A tryptophan on a helix is the most distinctive residue of this site, a large aromatic ring among small side chains and acidic groups. It belongs to the target, a primase-like DNA-binding domain-containing protein from Hyphomicrobium, of which the sequence here may be a single domain. The binder is a 68-residue minibinder with two helices. Every structure and outcome described here is computed, and none rests on a binding measurement.

Target sequence: MGDKVEELGWQVATFAADRLHPDEYSCVGSSAVWEAYLAWCRERHAVPLAFAVFHNEFEKVAEAVGMKRRQVGAHVNYDGVRVESTVTA

Starting binder sequence: QRAERAAEFYILLYAYIQKEYYKFAEKNGGGGEENRRRRAFFLAALRRFFRWILAYARARRRRRRAAA

At the start, the binder's first helix lays Phe9, Leu12, Leu13, Tyr16 and Ile17 along a nonpolar surface that includes target Ala13, Ala17, Pro22, Val61 and Val65. Its second helix brings Arg38 and Phe41 against target Trp10. Each mutant is made from, and compared with, the best design so far, called the working design.

The first mutant combines Tyr16 to Ile with Phe41 to Leu and is expected to reduce affinity. In the working design, Tyr16 rests on target Ala13, Val61 and Ala64, while Phe41 covers target Trp10 and Thr14. Smaller aliphatic side chains may fill these spaces less well, but the mutant cannot be placed reliably on the target, and the two effects are inseparable. The starting design stays.

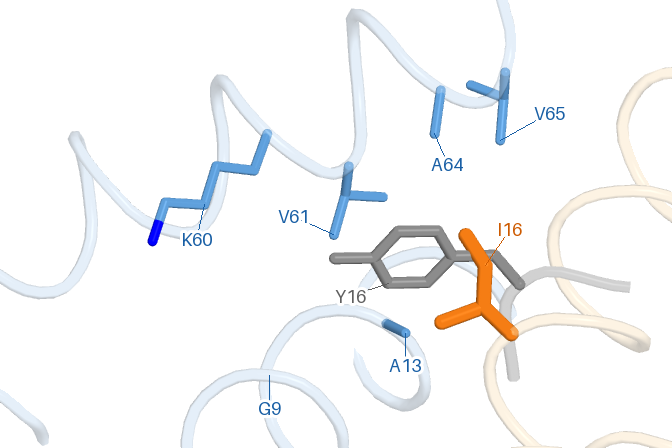
Binder Tyr16 to Ile near target Ala13, Val61 and Ala64, with the old side chain in gray, the new one in orange and target residues in blue. In every panel, a dashed line is a polar contact in that particular model; the discussion ignores those that don't recur across predictions.

Leu13 to Val together with Tyr16 to Trp is expected to hurt. Binder Leu13 ordinarily reaches target Ala16, Ala17 and Val65. Valine is shorter and less suited to a helix, and tryptophan adds bulk one turn away, so either could disturb the fit of the first helix. No dependable bound arrangement emerges, and both replacements are dropped.

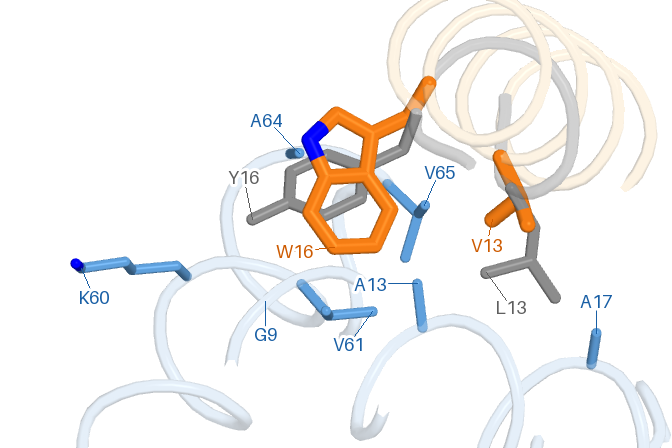
Binder Tyr16 to Trp and Leu13 to Val, with target Ala13, Ala17, Val61, Ala64 and Val65.

Pairing Phe41 to Tyr with Arg48 to Phe is expected to reduce affinity. Arg48, on the binder's second helix, hydrogen-bonds to target His21 and the Asp18 backbone and forms a salt bridge with target Glu84. Phenylalanine can supply none of these interactions, which is a plausible cause. The mutant's placement is uncertain, however, and the hydroxyl added at position 41 cannot be judged separately. Neither replacement is kept.

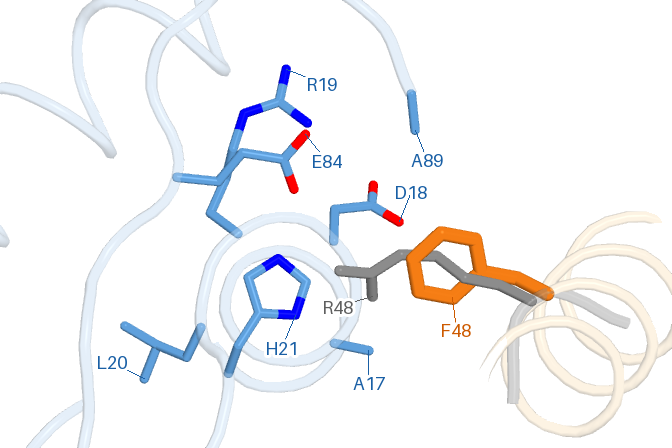
Binder Arg48 to Phe, laid onto the earlier design's pose, near target Asp18, His21 and Glu84.

Arg38 to Tyr, made alone, is expected to leave affinity about the same. The arginine forms a salt bridge with target Glu7 and lies against Trp10, whereas the tyrosine only grazes Trp10. The contacts do not explain why this loss costs so little. The working design retains arginine.

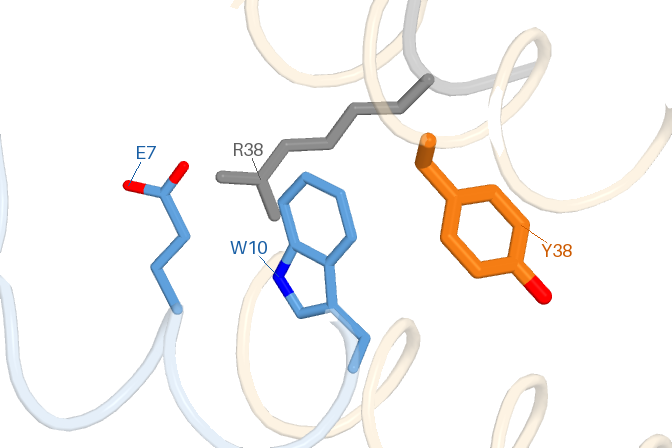
Binder Arg38 to Tyr beside target Glu7 and Trp10.

The mutant carrying Arg5 to His and Ile17 to Leu is expected to enhance affinity. Near the start of the first helix, His5 gives up the arginine's salt bridge with target Glu24, but settles against Glu24 and Gly80 and hydrogen-bonds to the Gly80 backbone. Where Ile17 touches only target Ala13, Leu17 also reaches Trp10 and Thr14, perhaps because leucine branches farther from the backbone. Either improvement in fit could be responsible, and both replacements enter the working design.

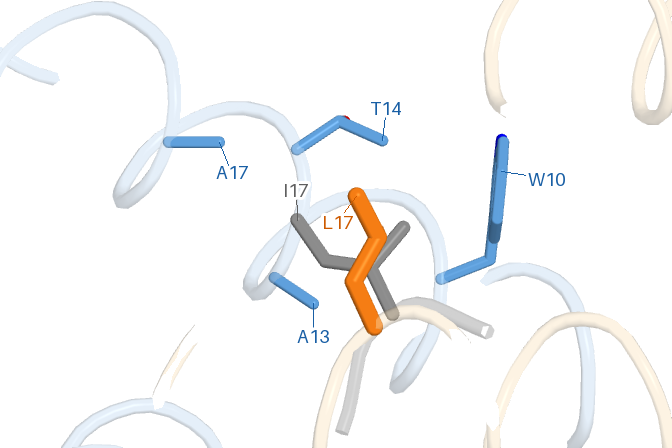
Binder Ile17 to Leu among target Trp10, Ala13, Thr14 and Ala17.

On its own, Arg48 to Lys is expected to help. In the current working design, Arg48 makes just a salt bridge with target Asp18. Lysine preserves it and adds a hydrogen bond to the backbone of target Ala17. Its compact charged tip probably fits between the carboxylate and the backbone carbonyl better than the broad end of arginine does. Lys48 is carried forward.

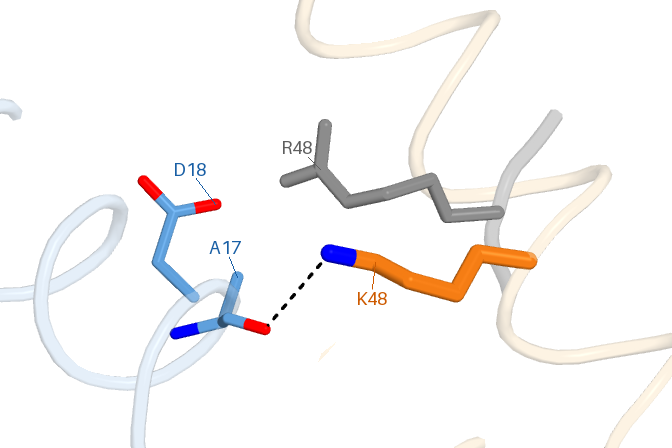
Binder Arg48 to Lys next to target Ala17 and Asp18.

Leu12 to Met combined with Phe41 to Asn is expected to reduce affinity greatly. Binder Leu12 leans on target Val65, and Phe41 now spans target Trp10, Thr14, Ala17 and Asp18. A small, polar asparagine is unlikely to replace that broad ring surface, and the more flexible methionine may add a cost of its own. The mutant has no trustworthy position on the target and is set aside.

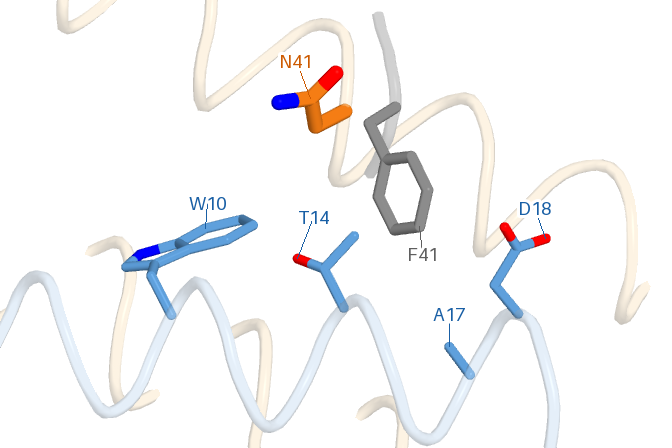
Binder Phe41 to Asn facing target Trp10, Thr14, Ala17 and Asp18.

Changing Leu17 to Arg and Phe41 to Tyr is expected to hurt badly. Binder Leu17 sits against target Trp10, Ala13 and Thr14, sharing that patch with Phe41. Arginine would bring a charge into these close, largely nonpolar quarters, which may be the difficulty. Without a reliable model of the complex or a single replacement to compare, this remains an inference. The working design is unchanged.

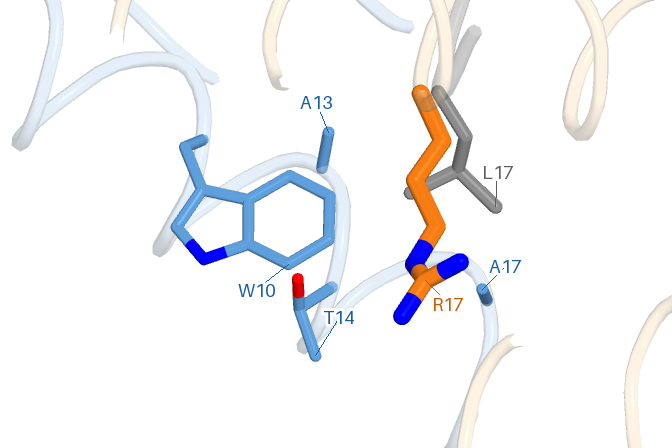
Binder Leu17 to Arg with target Trp10, Ala13, Thr14 and Ala17.

Together, Phe9 to Leu and Arg38 to Met are expected to reduce affinity sharply. Binder Phe9 nestles among target Leu20, Pro22, Val65, Met67 and Val81, a hydrophobic cluster that leucine may fill incompletely. Methionine cannot maintain the salt bridge from Arg38 to target Glu7. Since tyrosine at position 38 loses that bridge at little cost, suspicion falls more on position 9, although the mutant's binding geometry is unresolved. Both original residues stay.

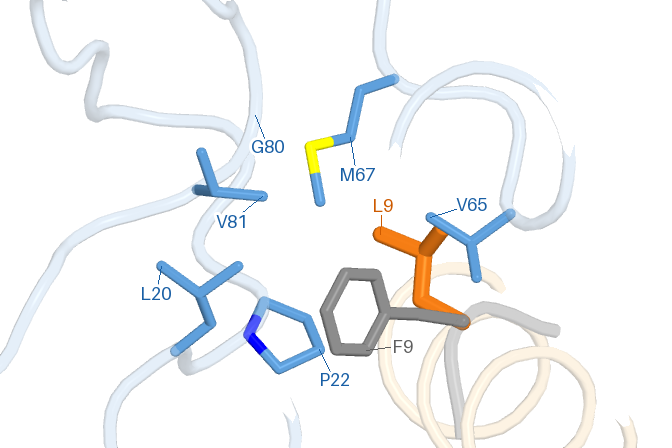
Binder Phe9 to Leu amid target Leu20, Pro22, Val65, Met67 and Val81.

The single replacement Phe50 to Gly is expected neither to help nor to hurt. Neither residue at this second-helix position makes a lasting contact with the target, which is consistent with the tolerance for removing a whole ring. The replacement is not adopted.

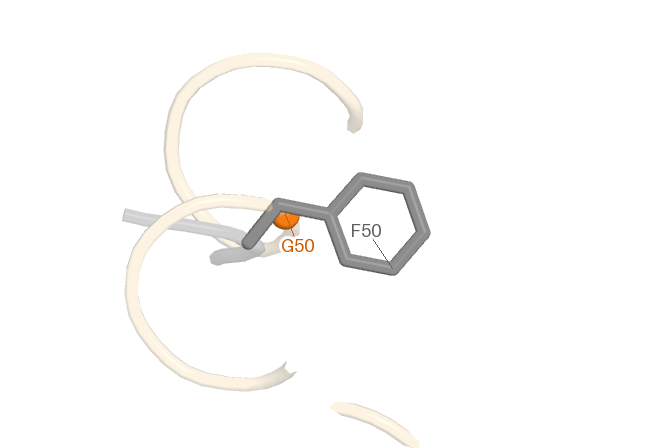
Binder Phe50 to Gly, with no target residue close enough to be drawn.

Tyr16 to Leu paired with Phe41 to Tyr is expected to enhance affinity. Leu16 holds on to target Ala13 and Val61, though here it lacks the tyrosine's contact with Ala64. Tyr41 keeps a ring against target Trp10 and Thr14, loses contact with Ala17, and gains hydrogen bonds to Asp18 and the Thr14 backbone. Those bonds are an attractive explanation, but leucine may contribute too. The result also suggests that the earlier mutants containing Tyr41 suffer from their accompanying replacements. Leu16 and Tyr41 both join the working design.

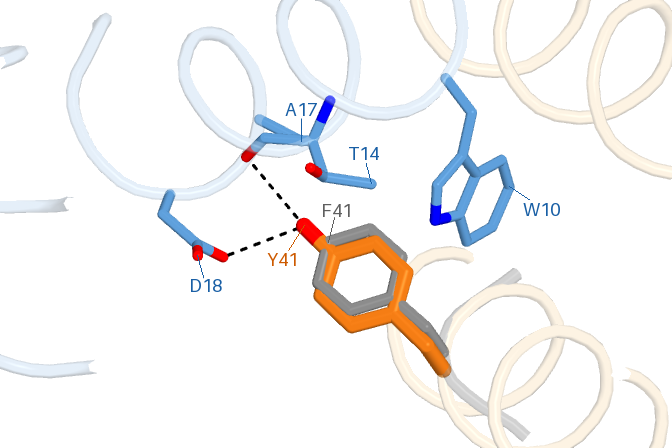
Binder Phe41 to Tyr alongside target Trp10, Thr14, Ala17 and Asp18.

A mutant with Tyr21 to Val and Arg38 to Tyr is expected to reduce affinity by a large margin. Tyr21, on the binder's first helix, only brushes target Trp10, while Arg38 engages both Trp10 and Glu7. Given the earlier neutral result for Tyr38, Tyr21 may matter more than its light contact implies, or two changes around the same tryptophan may compound each other. No well-defined complex is available to decide, and the pair is discarded.

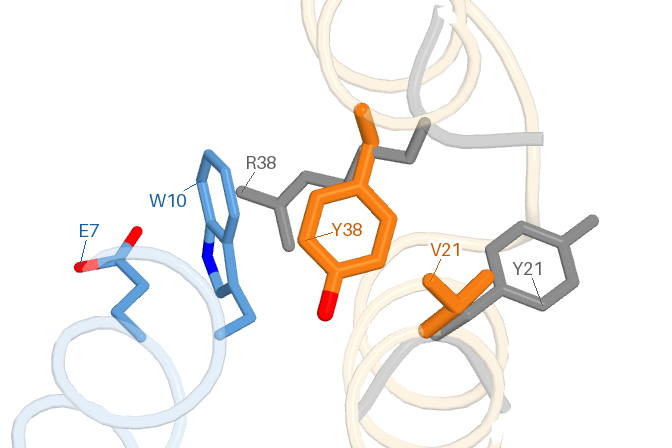
Binder Arg38 to Tyr and Tyr21 to Val near target Glu7 and Trp10.

Introducing Asn28 to His and Phe42 to Leu is expected to help. Position 28, toward the end of the first helix, has no persistent target contact before or after. On the second helix, Leu42 meets target Trp10, whereas Phe42 has no regular partner on the target. Extra nonpolar cover for the tryptophan could account for the gain, although an indirect effect of His28 is possible. Both are retained.

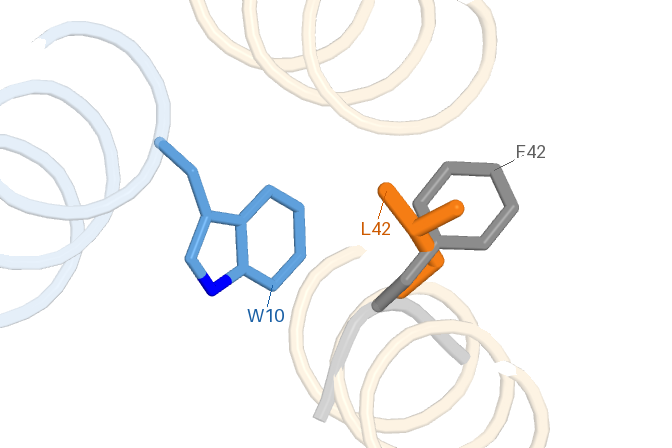
Binder Phe42 to Leu beside target Trp10.

Tyr41 to Ala with Arg58 to Ala is expected to hurt severely. Ala41 still touches target Trp10, but the contact with Thr14 and both of the tyrosine's hydrogen bonds disappear. Elsewhere, binder His5 loses its bond to the target Gly80 backbone, and binder Leu17 parts from target Thr14. Position 58 makes no consistent contact in either form, so the missing tyrosine is the likelier cause. The working design stands.

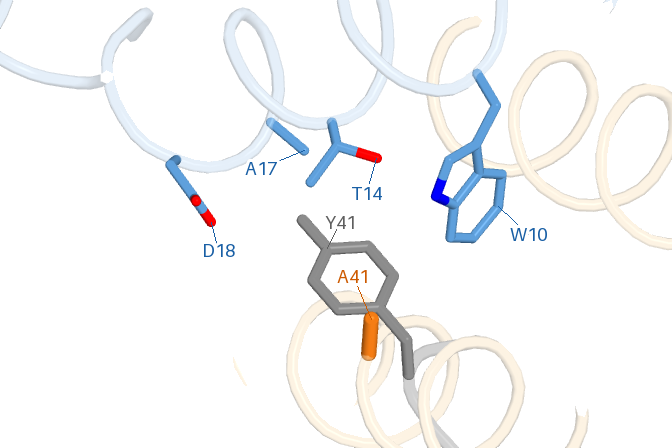
Binder Tyr41 to Ala opposite target Trp10, Thr14, Ala17 and Asp18.

When Tyr22 to Arg accompanies Tyr41 to Ala, the combination is expected to reduce affinity. Ala41 again keeps only target Trp10, and position 22 has no stable target contact with either side chain. Binder Phe9 gains a contact with target Leu20, while binder Lys48 loses its hydrogen bond to the target Ala17 backbone. Two setbacks with different companion replacements strengthen the case for a ring at position 41. This mutant is also left behind.

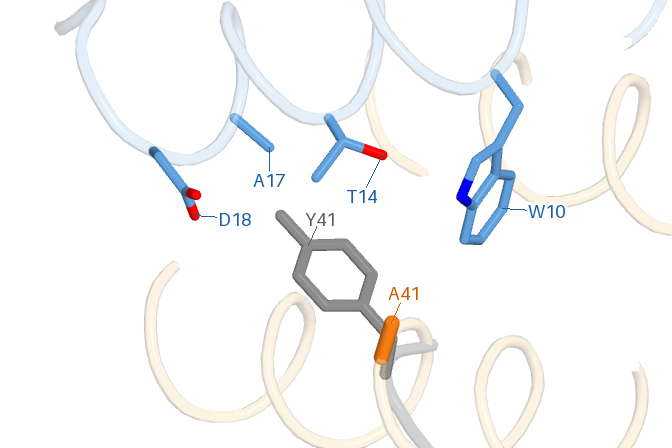
Binder Tyr41 to Ala, shown with target Trp10, Thr14, Ala17 and Asp18.

As a group, Gln1 to Ser, Ile11 to Thr, Glu26 to Arg and Arg62 to Ala are expected to enhance affinity. At the binder's amino terminus, Gln1 lies against target Glu24, which Ser1 scarcely reaches. The other three positions are helical and make no sustained target contact before or after, and binder Leu17 loses its contact with target Trp10. These contacts do not account for the improvement. Arg26 might suit the acidic target at longer range, but no replacement is isolated. All four are kept.

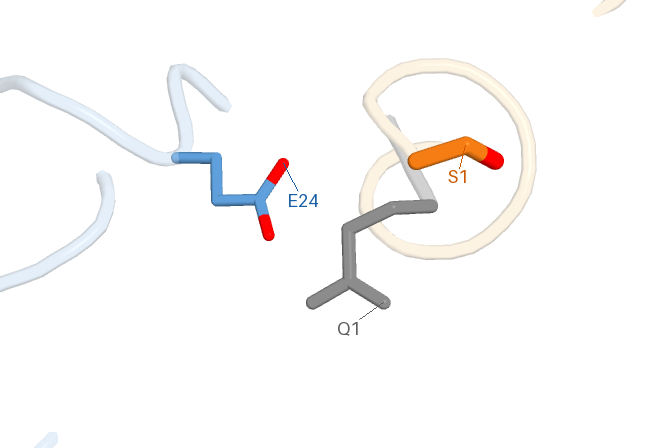
Binder Gln1 to Ser near target Glu24.

This last mutant is the best design overall and is predicted to bind far better than the start. It differs from the starting binder by Ser1, His5, Thr11, Leu16, Leu17, Arg26, His28, Tyr41, Leu42, Lys48 and Ala62.

Final binder sequence: SRAEHAAEFYTLLYALLQKEYYKFARKHGGGGEENRRRRAYLLAALRKFFRWILAYARARRARRRAAA

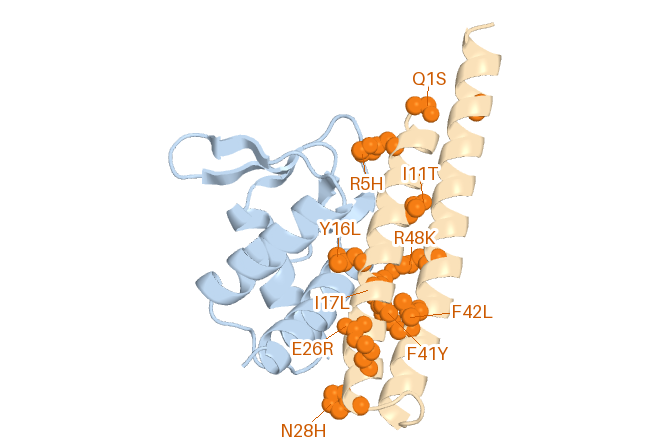
The whole final complex, with the target in pale blue, the binder in pale orange and side chains that differ from the start as orange spheres.

The predictions favor a continuous hydrophobic face on the binder's first helix. Phe9 sits among target Pro22, Val65, Met67 and Val81, and leucines at 12, 13, 16 and 17 cover the surface around target Ala13, Ala17, Val61 and Val65. Polar contacts flank this face, with binder His5 bonding to the target Gly80 backbone and binder Lys27 pairing with target Asp3.

On the second helix, they favor tyrosine at 41, whose ring covers target Trp10 and Thr14 while its hydroxyl can reach Asp18, and lysine at 48 for target Asp18 and the Ala17 backbone. Binder Arg38 pairs with target Glu7 but tolerates tyrosine as a lone change. Leu42 belongs to a favorable pair, although its contact with target Trp10 does not persist in the final model. The changes to avoid, all inferred from mutants with more than one replacement, are shrinking binder positions 9, 13 or 21, removing the ring at 41, placing isoleucine or tryptophan at 16, putting a charge at 17, and exchanging the positive charge at 48 for a nonpolar ring.